Engineer: The target is the IS30 family transposase from Francisella noatunensis: MSERPSSANRKNLYHFEGDTIVGKDHKGAIVTMVDRASRFTILAKSIDRTANSINRILYKVSNGHKILTATFDNGKEFAKHKKLTSETGIKSILC

The starting nanobody, numbered sequentially along its chain, is: QVQLQESGGGLVQAGESLRLSCAASGGSISNYDMGWFRQAPGKEREFVASISWDGKEIYAMDFVKGRFTISRDNSKNTLYLQMNSLKPEDTAVYYCAAWRITDDDIVILPDAYWGQGTQVTVSS

Predicted complex (target, then binder):
């Protein structure tokens, strides 16, 4: 049995690291989101890498999956987008 | 239920090429987006490239752009990865994955269909 044990603390769940992957010829992007604790991974297609498009994706993902925070390393295009916080199912995104 | 099997891995020298194949059975890949992932020893599995069900949308990580080409042949139920100009840092187990197209374009990777992987080793 190679199942990951429950040693992952449930209090640490739902804090995601995000990244983007540009499409061929810089058309479109894939947004990746990985839970830091469980390594649970979500991919989403996006029309581009802008903060507005990432916000729309985070909103869509949060409708079906619990997300407490989402942090994007923004060496370039995410300079102002650091965190999505949800307390009551309403999403807020730092831009 | 789609089942995936990778092949084409092996030991090569830096600068050489390999072509990986991912043959599907138990169902058609025509309605699935597909991709390649890799996992080096001691590292997390990482995305390499993906291609849409119709072949029109291709995504690839910067570290492989210009060197790796993803393609698919739905009539042969097979996904490919042409790997050129291989480097020692490309050494990894390469995994094929397939996931259903959804209305919201969101993919839960643990729910994807995965192959067992094929080893690629690039010596300097």
């Amino acid at each position: 049995m190679s199942e990951r044990p429950s040693s992952a603390n449930r209090k640490n769940l739902y804090h995601f690291e995000g990244d983007t992957i540009v499409g061929k010829d810089h058309k479109g992007a894939i947004v990746t989101m990985v839970d830091r604790a469980s390594r649970f991974t979500i991919l989403a297609k996006s029309i581009d890498r802008t903060a507005n498009s990432i916000n729309r994706i985070l909103y869509k993902v949060s409708n079906g999956h619990k997300i407490l925070t989402a942090t994007f390393d923004n060496g370039k295009e995410f300079a102002k987008h650091k965190k999505l916080t949800s307390e009551t199912g309403i999403k807020s995104i730092l831009c | 239920q789609v089942q995936l099997q990778e092949s084409g891995g092996g030991l090569v020298q830096a600068g050489e090429s390999l072509r990986l194949s991912c043959a599907a059975s138990g169902g058609s890949i025509s309605n699935y987006d597909m991709g390649w992932f890799r996992q080096a020893p001691g590292k997390e599995r990482e995305f390499v490239a993906s291609i849409s069900w119709d072949g029109k949308e291709i995504y690839a990580m910067d570290f492989v752009k210009g060197r790796f080409t993803i393609s698919r042949d739905n009539s042969k139920n097979t996904l490919y990865l042409q790997m050129n100009s291989l480097k020692p840092e490309d050494t990894a187990v390469y995994y094929c994955a397939a996931w259903r197209i959804t209305d919201d374009d969101i993919v839960i990777l643990p729910d994807a269909y995965w192959g067992q992987g094929t080893q690629v080793t690039v010596s300097s």

Analyst: Every structure and binding outcome here comes from computation, not measurement.

Engineer: If Y59->R/V107->Y goes into the binder, is the complex more or less stable?

Analyst: Far less stable, by prediction. In the parent, our best design so far, Y59 in CDR2 lies against target G23, A29 and I30, while V107 in CDR3 touches target L43 and shares a backbone hydrogen bond with it. The candidate has no reliable pose, and neither mutation can be blamed alone.

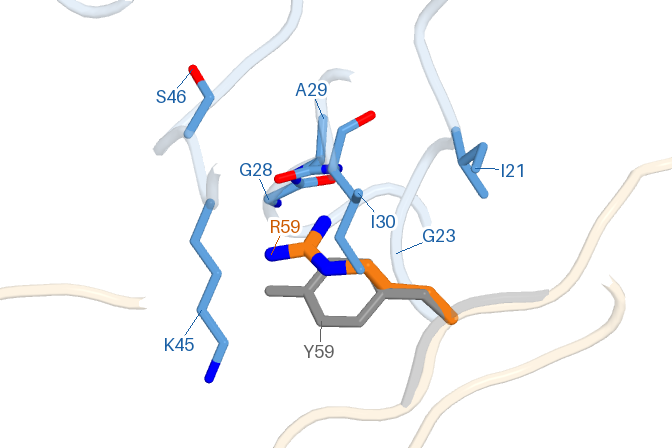
Y59->R laid onto the parent's pose near target G23, A29 and I30, with the old side chain gray, the new orange and the target blue. Here and below, any dashes link polar atoms that lie close in one sampled model; the description keeps to bonds found in a majority of the models.

Engineer: Suppose the parent acquires W53->S/V107->I. Which way does binding move?

Analyst: Downward, the prediction says. W53 in CDR2 has no steady target contact, whereas V107 sits against target L43. Isoleucine may fit poorly there, or tryptophan may support its own loop, but the candidate's placement is too uncertain to tell.

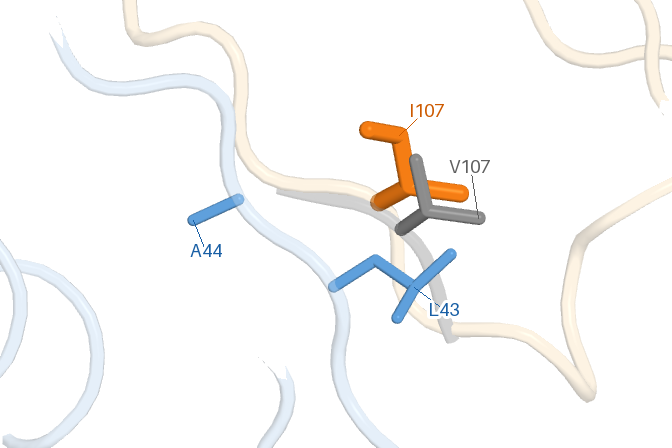
V107->I beside target L43 and A44.

Engineer: Does Y59->K improve binding?

Analyst: No, it is a predicted regression, with no dependable pose. A flexible, charged lysine probably cannot replace the broad ring resting on target G23, A29 and I30.

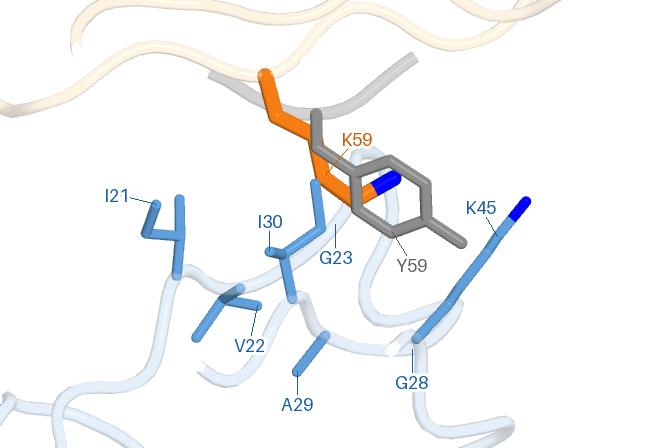
Y59->K near target G23, A29 and I30.

Engineer: With D105->G, is the complex more or less stable?

Analyst: More stable, as modelled, so this becomes the parent. This CDR3 position stops packing against target K45 but keeps its backbone hydrogen bond to it. That bond needs no side chain, and glycine may let the loop settle more comfortably.

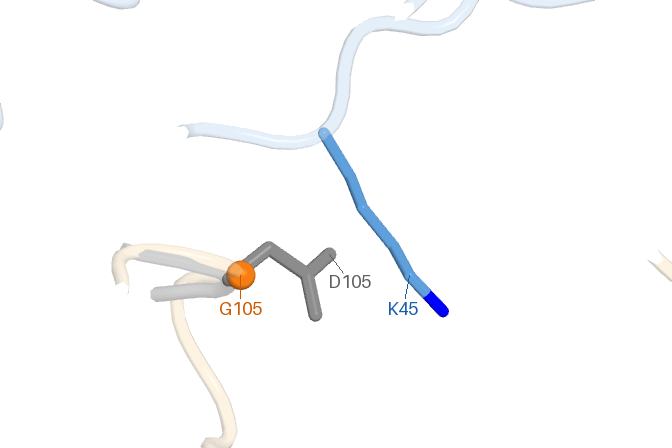
D105->G beside target K45.

Engineer: Where does binding go if we add I108->P/P110->N?

Analyst: Upward, by prediction, and both CDR3 mutations carry forward. Position 108 keeps target F40 and H65 but loses I42, and position 110 stays against F40. Binder I58 also picks up packing against target K24. Relocating the proline may favor the bound loop shape, though neither mutation is isolated.

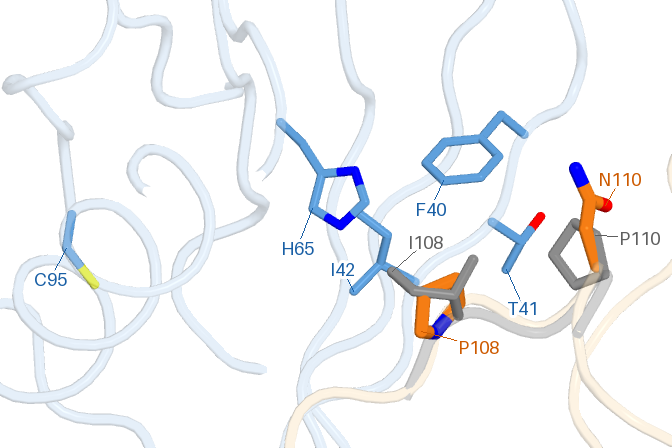
I108->P/P110->N near target F40, I42 and H65.

Engineer: Is I58->T/W99->F an improvement?

Analyst: No, a large computed regression. The parent's I58 in CDR2 meets target K24 through packing and a backbone hydrogen bond, and W99 in CDR3 leans on target L43. Both replacements are smaller and may bury less surface, but no trustworthy pose emerges.

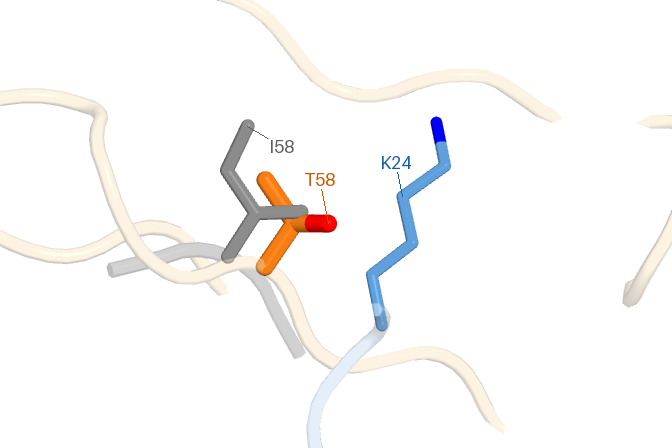
I58->T beside target K24.

Engineer: Would I106->G/V107->I make the complex more or less stable?

Analyst: Much less stable, as predicted, with no settled binding mode. Binder I106 nestles against target K60 and V61, next to V107's backbone bond with target L43. Glycine removes a hydrophobic side chain and may loosen CDR3, although V107->I could also contribute.

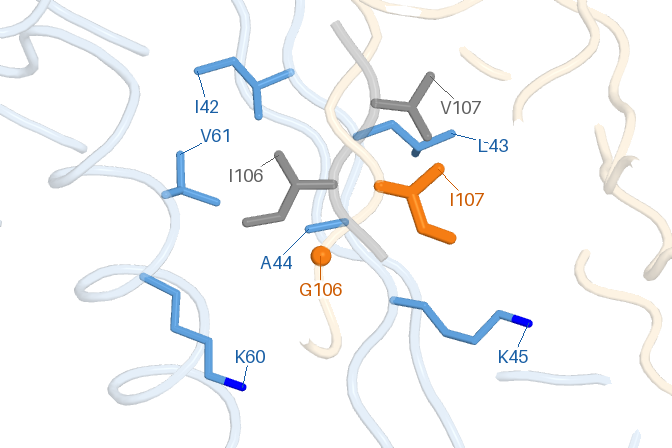
I106->G/V107->I near target L43, K60 and V61.

Engineer: If the parent takes N31->T/I58->T, which way does binding move?

Analyst: Sharply downward, in the prediction. Position 31 in CDR1 makes no steady contact either way. T58 keeps the backbone bond to target K24 but loses the packing. Elsewhere, binder E44 loses its salt bridge to target R39, and binder W99 and I106 leave target L43 and K60, respectively. New contacts, including binder F37 and F47 against target L43, apparently do not compensate.

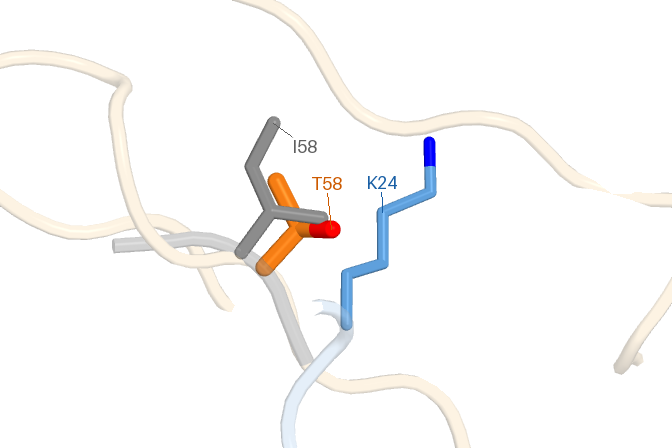
I58->T next to target K24.

Engineer: Does D33->Y represent an improvement?

Analyst: No, predicted binding is far worse. D33 in CDR1 forms a salt bridge with target K45. Tyrosine removes the charge and adds a ring that may not fit, and the candidate cannot be placed reliably.

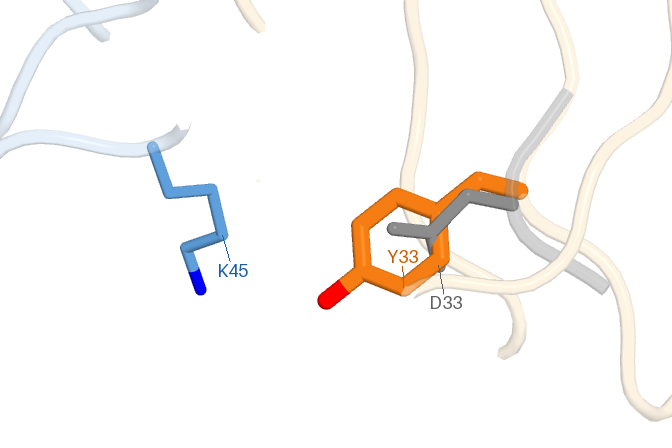
D33->Y beside target K45.

Engineer: Is the complex more or less stable with D33->E/W99->F?

Analyst: Far less stable, as computed, and the pose is again uncertain. Glutamate keeps the charge that pairs with target K45 but is longer, while phenylalanine offers target L43 a smaller ring. Either change in size could be responsible.

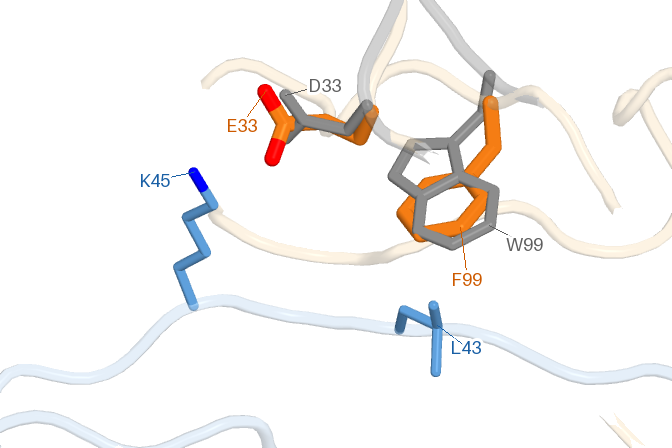
D33->E/W99->F laid onto the parent's pose near target L43 and K45.

Engineer: Which direction does D104->E/L109->R take binding?

Analyst: Steeply downward, by prediction, with no convincing pose. In CDR3, D104 only grazes target K60, but L109 rests on target T41 and L43 and bonds to T41's backbone. Putting charged arginine on that largely nonpolar patch seems the likelier cause.

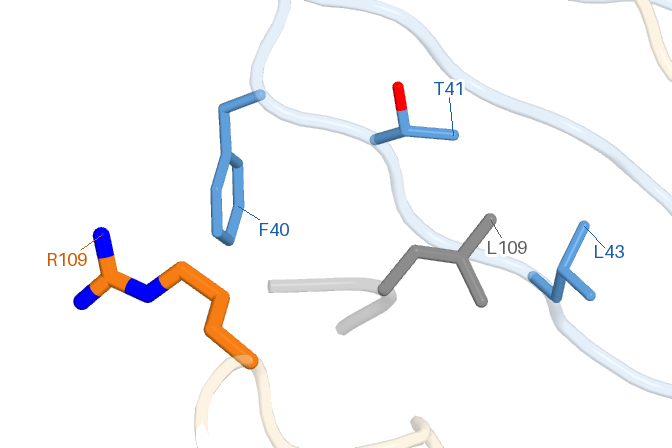
L109->R laid onto the parent's pose near target F40, T41 and L43.

Engineer: Does I101->L/T102->D improve binding?

Analyst: Yes, a predicted improvement, and it becomes the parent. Neither original CDR3 residue holds a steady contact. Now L101 reaches target K45, plausibly along its hydrocarbon stem, while D102 stays free of the target. Binder D104 and V107 gain packing against target K60 and L43, respectively. Binder D33 loses its salt bridge to K45, so that bridge looks dispensable here.

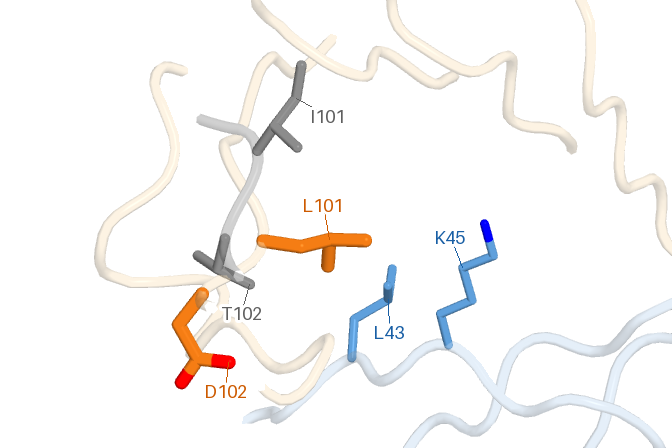
I101->L/T102->D near target L43 and K45.

Engineer: If V107->Y/A112->S goes in, is the complex more or less stable?

Analyst: Much less stable, as modelled. Y107 retains the backbone bond and packing with target L43, CDR3 position 112 has no steady contact before or after, and binder D33 regains its salt bridge. The contacts don't explain the drop.

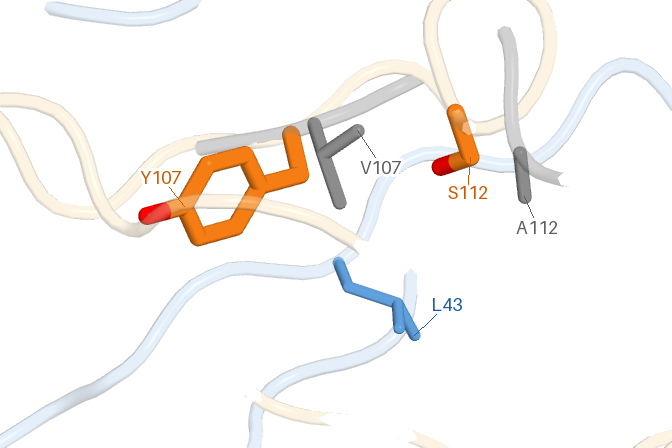
V107->Y/A112->S with target L43.

Engineer: Suppose the parent acquires Y59->Q. Where does binding go?

Analyst: It is expected to fall. Y59 now spans target I21, V22, G23, A29 and I30, whereas glutamine reaches only I21 and I30. Together with the lysine and arginine candidates, this suggests that the surface prefers a broad aromatic ring to a flexible polar chain.

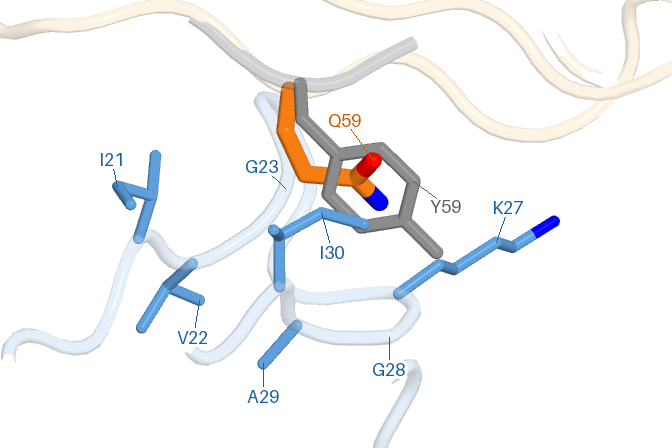
Y59->Q near target I21, V22, G23, A29 and I30.

Engineer: Is N31->T alone an improvement?

Analyst: No, predicted binding is about the same, so the parent stays. Neither residue steadily touches the target. This points to I58->T as the likely problem in the earlier N31->T/I58->T candidate, though the parent has since changed.

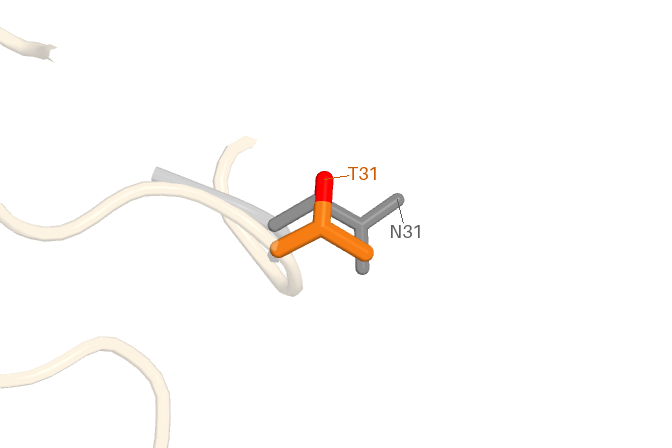
N31->T, with no target residue close enough to draw.

Engineer: Does I58->M/L101->R leave the complex more or less stable?

Analyst: Far less stable, by prediction. M58 preserves the backbone bond and packing with target K24, but R101 loses hold of target K45, and binder D104 and V107 lose their packing. Repulsion between arginine and K45 is plausible, though methionine may share the blame.

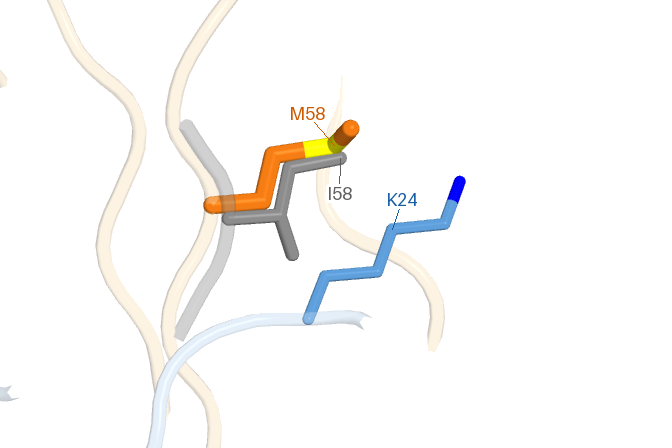
I58->M beside target K24.

Engineer: Which design is best overall?

Analyst: The one carrying I101->L/T102->D/D105->G/I108->P/P110->N, which has a confidently modelled interface and far better predicted binding than the start: QVQLQESGGGLVQAGESLRLSCAASGGSISNYDMGWFRQAPGKEREFVASISWDGKEIYAMDFVKGRFTISRDNSKNTLYLQMNSLKPEDTAVYYCAAWRLDDDGIVPLNDAYWGQGTQVTVSS

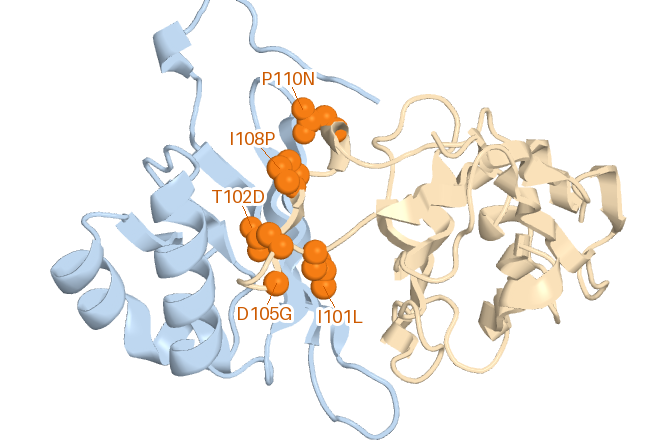
The final complex, with the target pale blue, the binder pale orange and side chains that differ from the start as orange spheres.

Engineer: What does this target want from a binder?

Analyst: The predictions favor a CDR3 running along the target's strand, with binder G105, V107 and L109 making backbone hydrogen bonds to target K45, L43 and T41. Hydrophobic side chains surround that pairing: binder W99, V107 and L109 on target L43, L101 on target K45, and I106 on target K60 and V61. Glycine suits position 105, and P108 with N110 suits the surface at target F40.

Outside CDR3, they favor aromatic Y59 across the target patch around I21 and I30, and I58 against target K24. Framework F47 and M61 cover target I21, while acidic binder E44 and E57 pair with target R39 and K45.

They disfavor flexible polar residues at binder position 59 and tyrosine at 33. Less certainly, since these mutations come paired with others, they discourage enlarging V107, replacing I58, shrinking W99 or I106, and placing arginine at 101 or 109.